Minibinder variants against 3-aminobutyryl-CoA ammonia lyase

The site on bacterial 3-aminobutyryl-CoA ammonia lyase posed a mixed chemical problem. A helix bearing acidic side chains lay beside strands offering hydrophobic groups and backbone hydrogen-bonding partners, with basic residues nearby. A 91-residue minibinder had to accommodate them all.

Target sequence: MRKVSILSYNMTTADGANQDGLIPIGRQFDFIGDVETEEMILVDGDESLCLGYEDVKCYRDVYVGDMIDFKATLTNVGNTSRDCWIEVFKLATPAFREGKTDCKPGDMVWFEEPVLCTEGKVRLVVKKHLQRGAQPEGKVVDPWRPLKDFPE

Starting binder: GRKYRVIVKAHRGHIVFFYFPLADAAHLKSDDDVKYRELRLAPFPFSPDDDGEEALDEFARKAGFRDIDELLEKVRAHGGDATFVFDAEFP

The two are predicted to dock like this:
């Protein structure tokens, strides 16, 4: 079974917002780093190192007040490499951003389906002596923390 | 080989490498210059199927470090948050 990690955040002005409330793409990558690190800890018991990203596409801007899910899905397990598919979803946004003019402070519009904002592939590396749990055949170094499926 | 401008960003000790074809990236000095909708990351310049450790050490050496461990030491010395830029050529 593939491992999936999801970290959920409410975007605030502390996330580097400009005067229009726009959250910069670099801040999204901070949270993407957090979710891929969680996934690697669950797979290997180690934070790993990011080798790089590819096929990154940005479809929607993220703003202050948005409710965002950062999701990492393990898609490949190599000897010392791991690939994850990264997805950034907007679940809700402040009502005024959707054109609601008679709304209370804090009113949110929840989207019927999560809105995909950003996606891409990350490749991570974990050194063999830092790997824990079940590994590809013939690659187990330290099995004291076996790979676990998530309960979904 | 192909030439890249590489931006290394570290945040809370997590290191990320951004690879740009050098011809497109001559104006980039940091990740602050990278535009969202015009992001043109190159594919990974390696095929590290079996040797991700070797790929990391080779990458660090192209950046001017002894190996990936020295690069990590420099990042940690800056409190785990760092940005730096270098140019490199890969096969």
């Amino acid at each position: 079974m593939r491992k999936v990690s999801i970290l959920s955040y409410n975007m605030t002005t502390a996330d580097g917002a400009n005067q229009d409330g726009l959250i910069p793409i670099g801040r999204q990558f901070d949270f993407i780093g957090d979710v891929e690190t969680e996934e690697m800890i669950l797979v290997d018991g180690d934070e790993s190192l990011c080798l790089g990203y590819e096929d990154v596409k940005c479809y929607r801007d993220v703003y202050v007040g948005d409710m965002i899910d950062f999701k990492a899905t393990l898609t490949n397990v190599g000897n010392t490499s791991r690939d994850c598919w990264i997805e950034v979803f907007k679940l809700a946004t402040p009502a005024f951003r959707e054109g609601k003019t008679d709304c209370k402070p804090g009113d949110m519009v929840w989207f019927e389906e999560p809105v995909l904002c950003t996606e891409g592939k990350v490749r991570l590396v974990v050194k063999k002596h830092l790997q824990r749990g079940a590994q590809p055949e013939g690659k187990v170094v330290d099995p004291w923390r076996p790979l676990k499926d998530f309960p979904e | 080989g192909r030439k890249y401008r590489v931006i290394v960003k570290a945040h809370r000790g997590h290191i990320v490498f951004f690879y740009f074809p050098l011809a497109d990236a001559a104006h980039l000095k940091s990740d602050d210059d990278v535009k969202y909708r015009e992001l043109r990351l190159a594919p990974f310049p390696f095929s590290p199927d079996d040797d991700g450790e070797e790929a990391l050490d080779e990458f660090a050496r192209k950046a001017g470090f002894r190996d990936i461990d020295e690069l990590l030491e420099k990042v940690r010395a800056h409190g785990g948050d760092a940005t730096f830029v270098f140019d490199a050529e890969f096969p």

All structures and binding effects described here were computed, and none is an experimental result. Each step mutated the incumbent, meaning the best binder so far, and only mutations that improved on it were carried forward.

1. D50L replaced a binder loop aspartate that only grazed target Thr80. The modeled complex suggested essentially unchanged binding, and the starting design stayed the incumbent. The leucine found no consistent partner, so its added hydrophobic surface probably had little to offer.

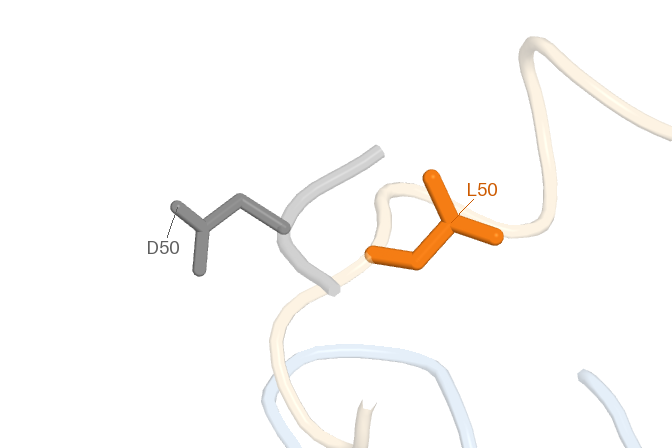
D50L, with the old binder laid onto the new pose, the old side chain gray and the new orange; target residues, blue in other close-ups, were too distant to draw. The close-ups each come from a single predicted structure, whose polar contacts are dashed; the description keeps to bonds found in a majority of the models.

2. F18A and I68Q changed a binder strand residue resting against target Phe29 and Tyr53, and a helix residue against target Leu49. The variant showed a predicted loss in affinity and was dropped. It could not be placed reliably on the target. Losing hydrophobic packing was a plausible cause, though either mutation could have been responsible.

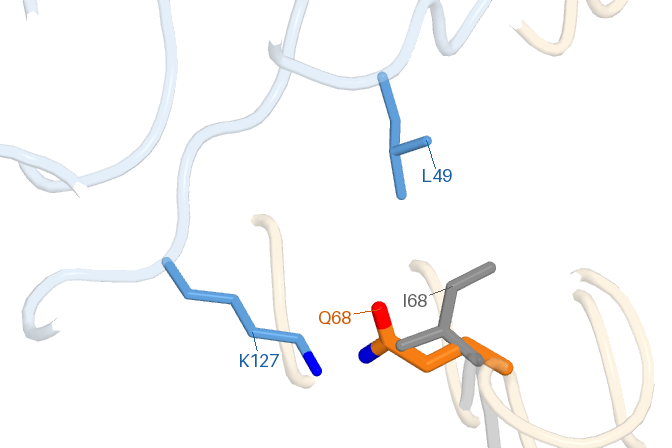
I68Q beside target Leu49 and Lys127.

3. R12K and P48D altered two binder loop residues, an arginine paired with target Asp34 and a proline lying against target Arg123. Predicted binding was flat, and the incumbent stood. Lysine kept the salt bridge, suggesting that either positive side chain served there. The aspartate hardly reached target Arg123, despite their opposite charges.

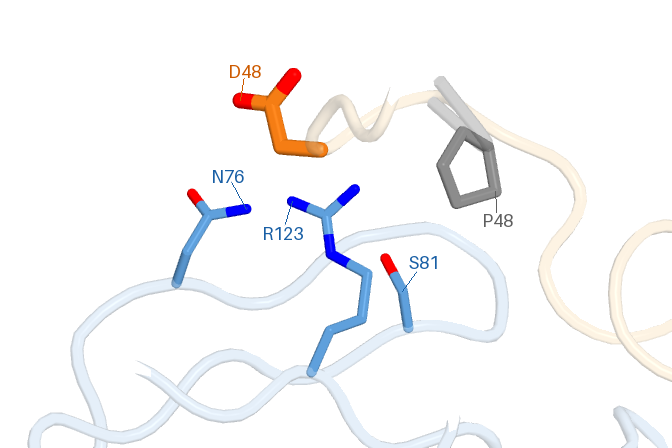
P48D, with the old binder laid onto the new pose, near target Asn76, Ser81 and Arg123.

4. Y36P and F44L removed two aromatic rings from binder loops. The tyrosine had touched target Ile25, while the phenylalanine had spanned target Gly52 to Glu54 and Lys121 to Arg123. The model suggested tighter binding, and the pair entered the incumbent. Proline reached target Cys58 as well as Ile25 and may have stiffened its loop. Leucine covered less of the target but gained a backbone hydrogen bond to its Glu54. Either change could have supplied the benefit.

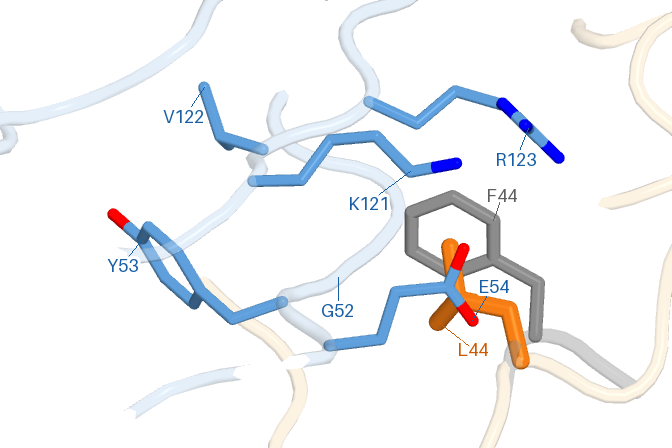
F44L among target Gly52 to Glu54 and Lys121 to Arg123.

5. H11R and L44E replaced a binder strand histidine next to target Asp30 and the loop leucine on target Gly52, Tyr53, Glu54 and Arg123. Computed affinity fell, and neither was kept. No dependable pose emerged, so the new contacts were unknown. Glutamate might have been repelled by target Glu54, or arginine might have been too long for its place.

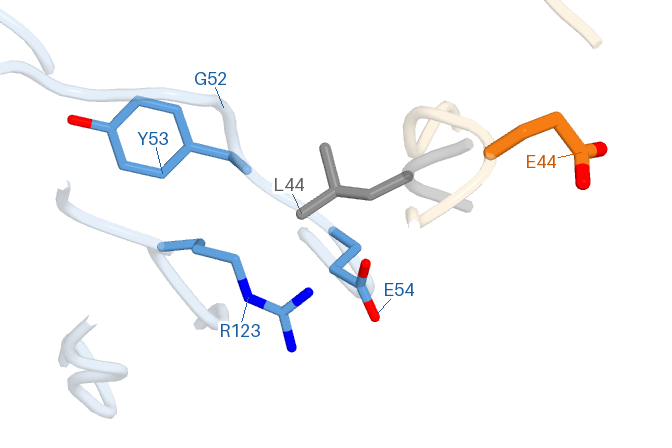
L44E with target Gly52, Tyr53, Glu54 and Arg123.

6. D31L changed a binder loop aspartate that scarcely met target Ile25 and Gly26. Predicted binding rose sharply, making this variant the incumbent. The leucine settled against target Gly26, and binder His14 regained contact with target Gly33 and Glu36. Glycine leaves a helix surface exposed, and a nonpolar side chain could probably cover it without the cost of stripping water from a charge.

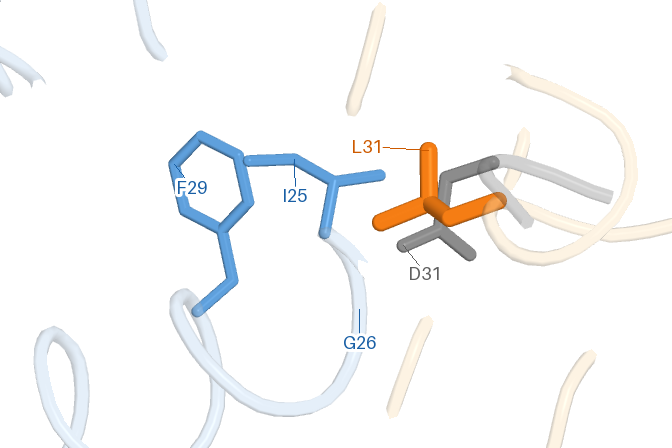
D31L beside target Ile25, Gly26 and Phe29.

7. K9N and P36V replaced a binder strand lysine, which lay on target Gly26 and paired with target Asp30, and the loop proline on target Ile25. The modeled complex suggested much looser binding, so the incumbent remained. Asparagine only brushed target Asp30, whereas valine touched target Pro24, Ile25 and Cys58. The missing salt bridge was the likelier cause, although a more flexible loop could have contributed.

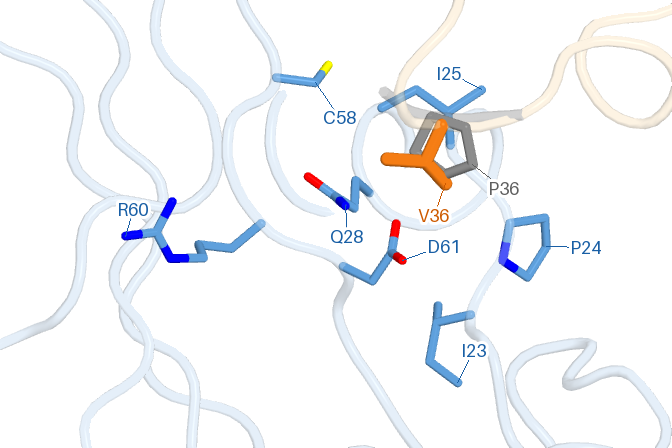
P36V with nearby target residues including Pro24, Ile25 and Cys58.

8. F18W and L56W enlarged a binder strand residue on target Phe29 and Tyr53, and a helix residue on target Leu49, Leu51 and Val125. The variant brought no real change in predicted affinity and was set aside. Each tryptophan kept its predecessor's partners. Both hydrophobic patches apparently had room for larger rings, with no net reward for the pair.

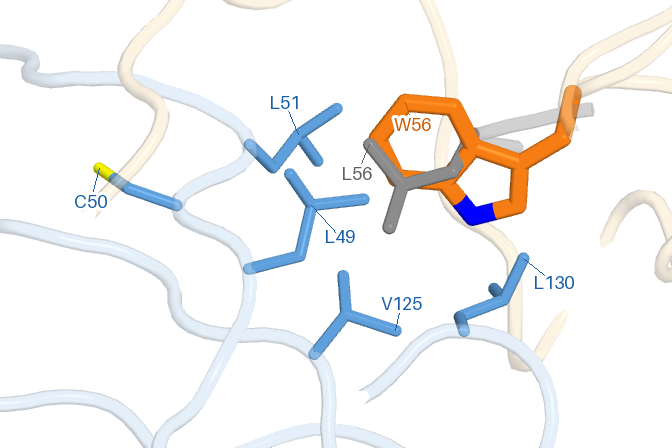
L56W with target Leu49, Cys50, Leu51, Val125 and Leu130.

9. L31F and L41S exchanged two binder loop leucines, the first against target Gly26 and the second against target Tyr53 and Val56. Computed binding was far below the incumbent's, and both were discarded. Phenylalanine spread across target Ile25, Gly26 and Phe29, but serine made only glancing contact. Uncovering the target's Tyr53 and Val56 seemed the main cost, though the mutations were not tested separately.

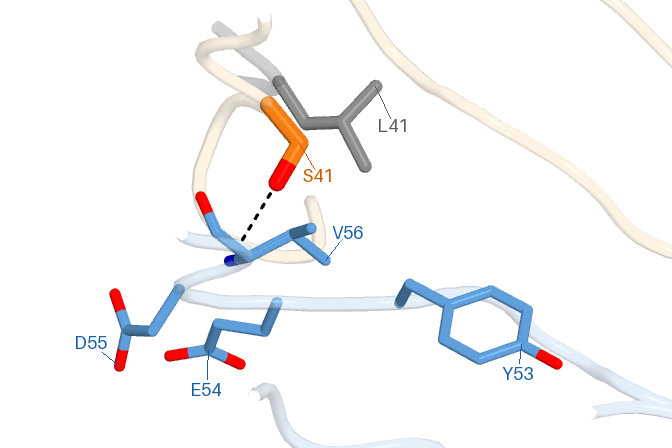
L41S beside target Tyr53, Glu54, Asp55 and Val56.

10. V16Q and L72R put polar side chains in place of a binder strand valine on target Cys50 and Tyr53, and a helix leucine on target Leu49. The model suggested tighter binding, and both joined the incumbent. Glutamine kept the valine's contacts and added hydrogen bonds to target Tyr53 and the backbone of target Phe29. Arginine still leaned on target Leu49. Long polar side chains can pack through their carbon stems while their tips bond or stay in water, which may have explained the joint gain.

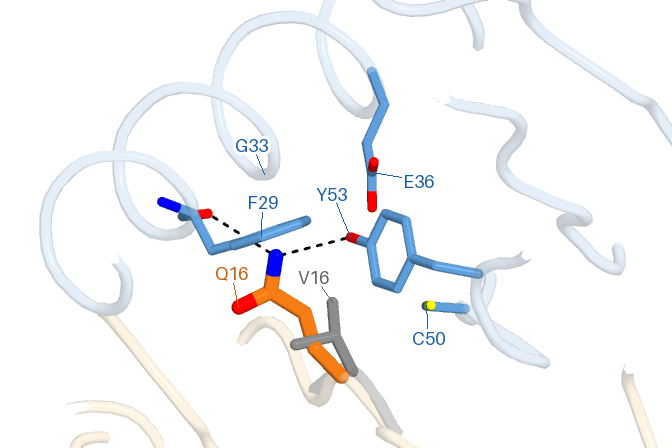
V16Q among target Phe29, Gly33, Glu36, Cys50 and Tyr53.

11. G52L added a side chain to a binder loop position that had skimmed target Thr80 and Val125. Expected affinity stayed about the same, and the glycine was retained. The leucine lay against target Arg123 and Val125, and nearby binder residues gained hydrogen bonds. These added contacts did not explain the flat result.

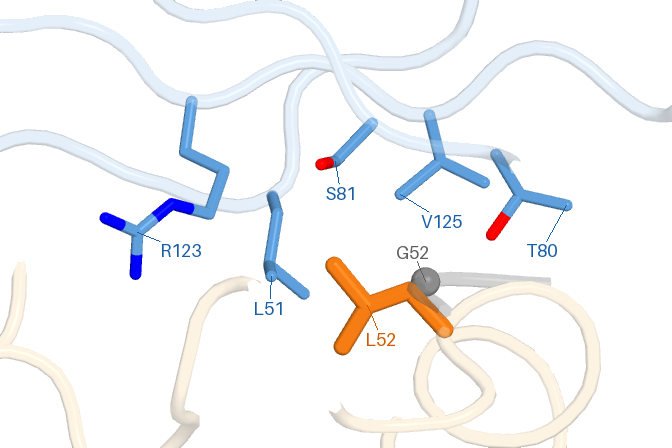
G52L near target Leu51, Thr80, Ser81, Arg123 and Val125.

12. H11S and E53F changed the binder strand histidine against target Asp30 and a helix glutamate against target Lys127. Predicted binding went up, and this variant became the incumbent. Serine hydrogen-bonded to target Asp30, while phenylalanine covered target Leu49, Val125, Val126 and Lys127. A ring plausibly suited that largely nonpolar patch better than a carboxylate, but the new hydrogen bond might also have helped.

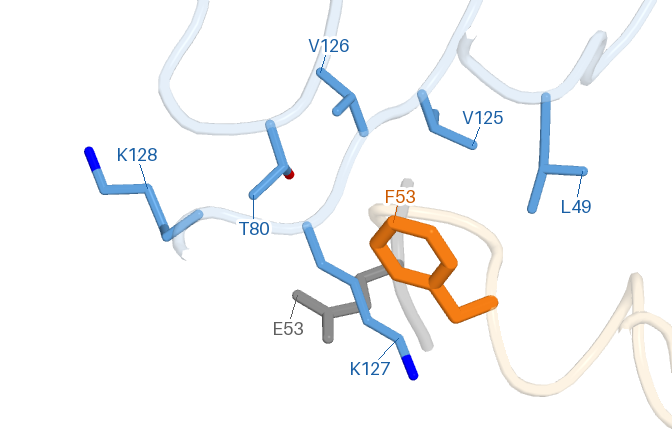
E53F with target residues including Leu49, Val125, Val126 and Lys127.

13. Y19H and L44T replaced a binder strand tyrosine, hydrogen-bonded to the backbone of target Leu51, and the loop leucine on target Gly52, Tyr53 and Glu54. The modeled complex suggested far weaker binding, and the incumbent held. Histidine lost the hydrogen bond and hardly met the target, perhaps for lack of reach. Threonine kept the backbone bond to target Glu54, but its packing shrank to target Gly52. Either loss could have mattered.

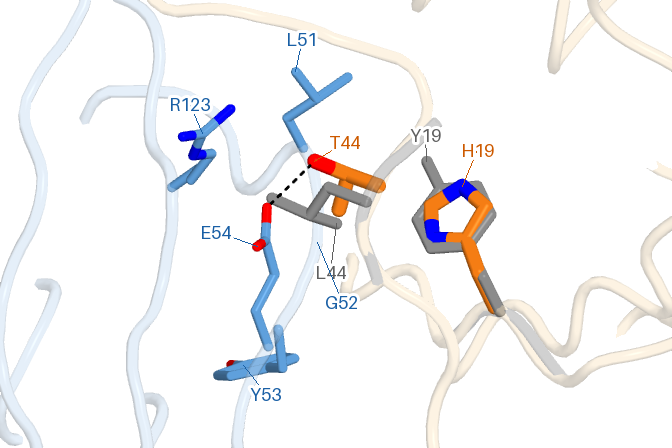
L44T and Y19H with target Leu51 to Glu54 and Arg123.

14. H14K and L44T combined the same loop mutation with a change to a binder strand histidine that touched target Gly33 and hydrogen-bonded to target Asp34. The variant showed little change in computed affinity and was not adopted. Lysine formed a salt bridge with target Glu36 and a hydrogen bond to target Thr37, and threonine added a hydrogen bond to target Glu54. Tolerance of threonine here pointed to Y19H as the main liability in step 13, unless the lysine had masked a cost.

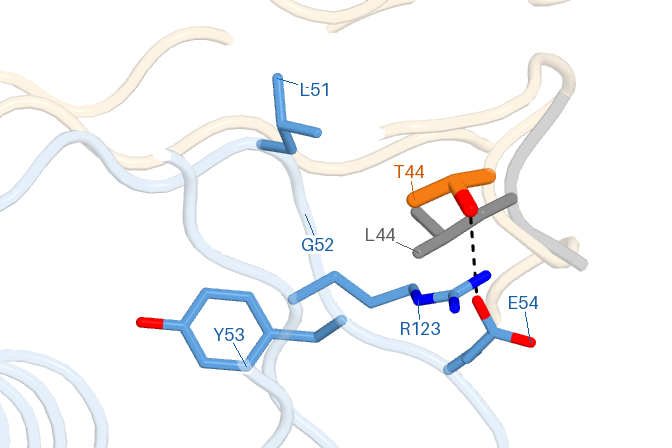
L44T beside target Leu51 to Glu54 and Arg123.

15. F17Y and R76V altered a binder strand phenylalanine in faint contact with target Cys50 to Tyr53, and a helix arginine paired with target Glu47. Predicted binding was level with the incumbent, which stayed. Tyrosine rested on target Cys50, and valine had no lasting partner. The lost salt bridge seemed dispensable, possibly because binder Arg72 also paired with target Glu47.

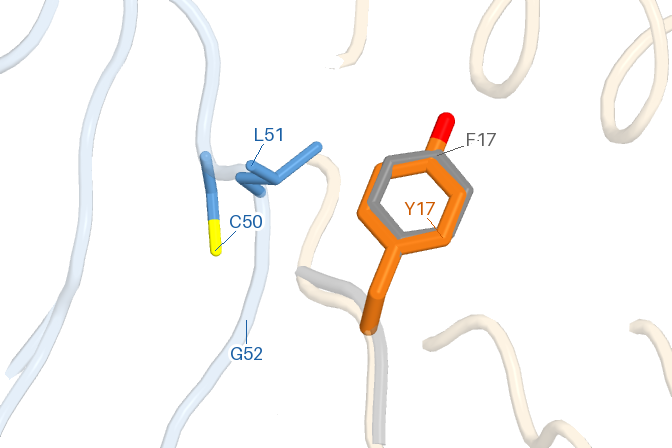
F17Y next to target Cys50, Leu51 and Gly52.

16. S11H and Q16K replaced two hydrogen-bonding residues on the binder strands, the serine at target Asp30 and the glutamine at target Phe29 and Tyr53. The model suggested about equal binding, so neither was carried forward. Histidine again lay against target Asp30, and lysine ran along target Phe29, Cys50 and Tyr53. The old hydrogen bonds disappeared without an evident penalty, which cautioned against crediting them for the gains in steps 10 and 12.

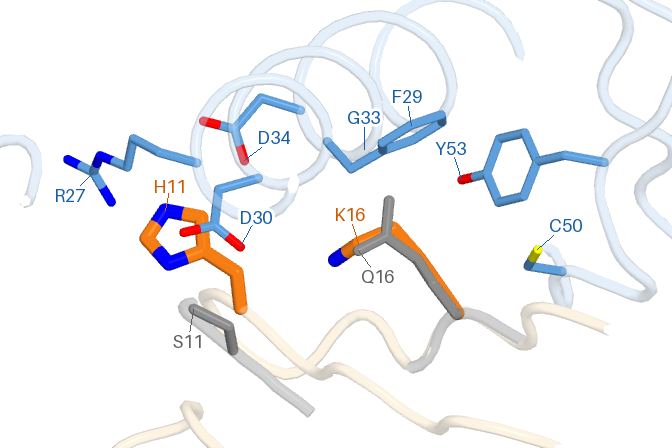
Q16K and S11H with target residues including Phe29, Asp30, Cys50 and Tyr53.

17. R37L and F53E changed a binder loop arginine on target Cys58, Tyr59 and Asp61, and the helix phenylalanine on target Leu49 and Val125 to Lys127. The variant lost predicted affinity and was rejected. Leucine kept the arginine's neighbors and added target Arg60, whereas glutamate touched only target Lys127. Together with steps 12 and 16, this implicated the lost ring, although a cost from R37L could not be excluded.

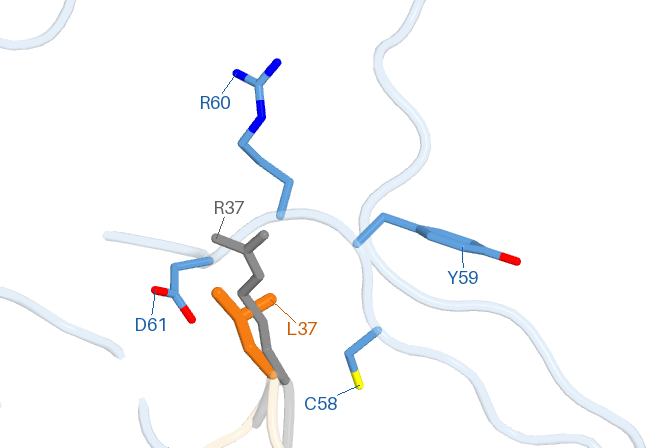
R37L beside target Cys58, Tyr59, Arg60 and Asp61.

The best design overall was the incumbent from step 12, which carried H11S, V16Q, D31L, Y36P, F44L, E53F and L72R. It was predicted to bind far better than the start, and its interface was modeled with confidence.

Final binder: GRKYRVIVKASRGHIQFFYFPLADAAHLKSLDDVKPRELRLAPLPFSPDDDGFEALDEFARKAGFRDIDELREKVRAHGGDATFVFDAEFP

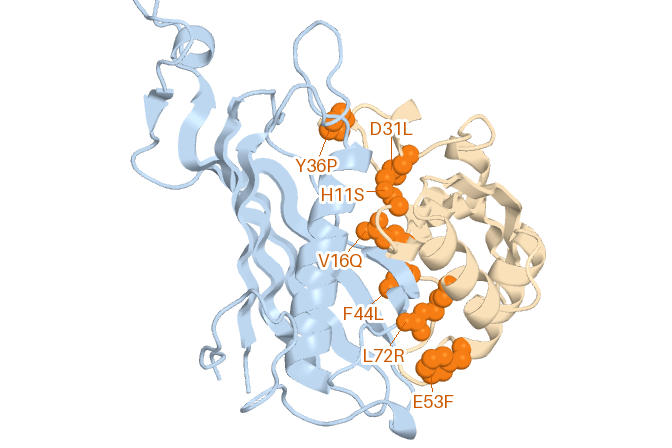
The whole final complex, with the target pale blue, the binder pale orange and side chains that differ from the start as orange spheres.

The predictions favored nonpolar cover over much of this site. The clearest case was binder Leu31 at the target helix around Ile25, Gly26 and Phe29, the only gain traced to a single mutation. Paired mutations supported binder Leu41 on target Tyr53 and Val56, an aromatic ring at binder position 18 on target Phe29 and Tyr53, and binder Phe53 and Ile68 around target Leu49. Binder Pro36 with Leu44, and Gln16 with Arg72, were favored as pairs.

Among polar contacts, the predictions most favored binder Lys9 paired with target Asp30 and binder Tyr19 bonded to the backbone of target Leu51, both inferred from double mutations. They allowed some latitude at binder positions 11, 12, 14 and 16, and gave no reward for leucine at 50 or 52. The binder changes to avoid were those found in variants predicted to be weaker: shorter side chains at 9, 18, 19 or 41, acidic ones at 31, 44 or 53, and possibly glutamine at 68 or arginine at 11.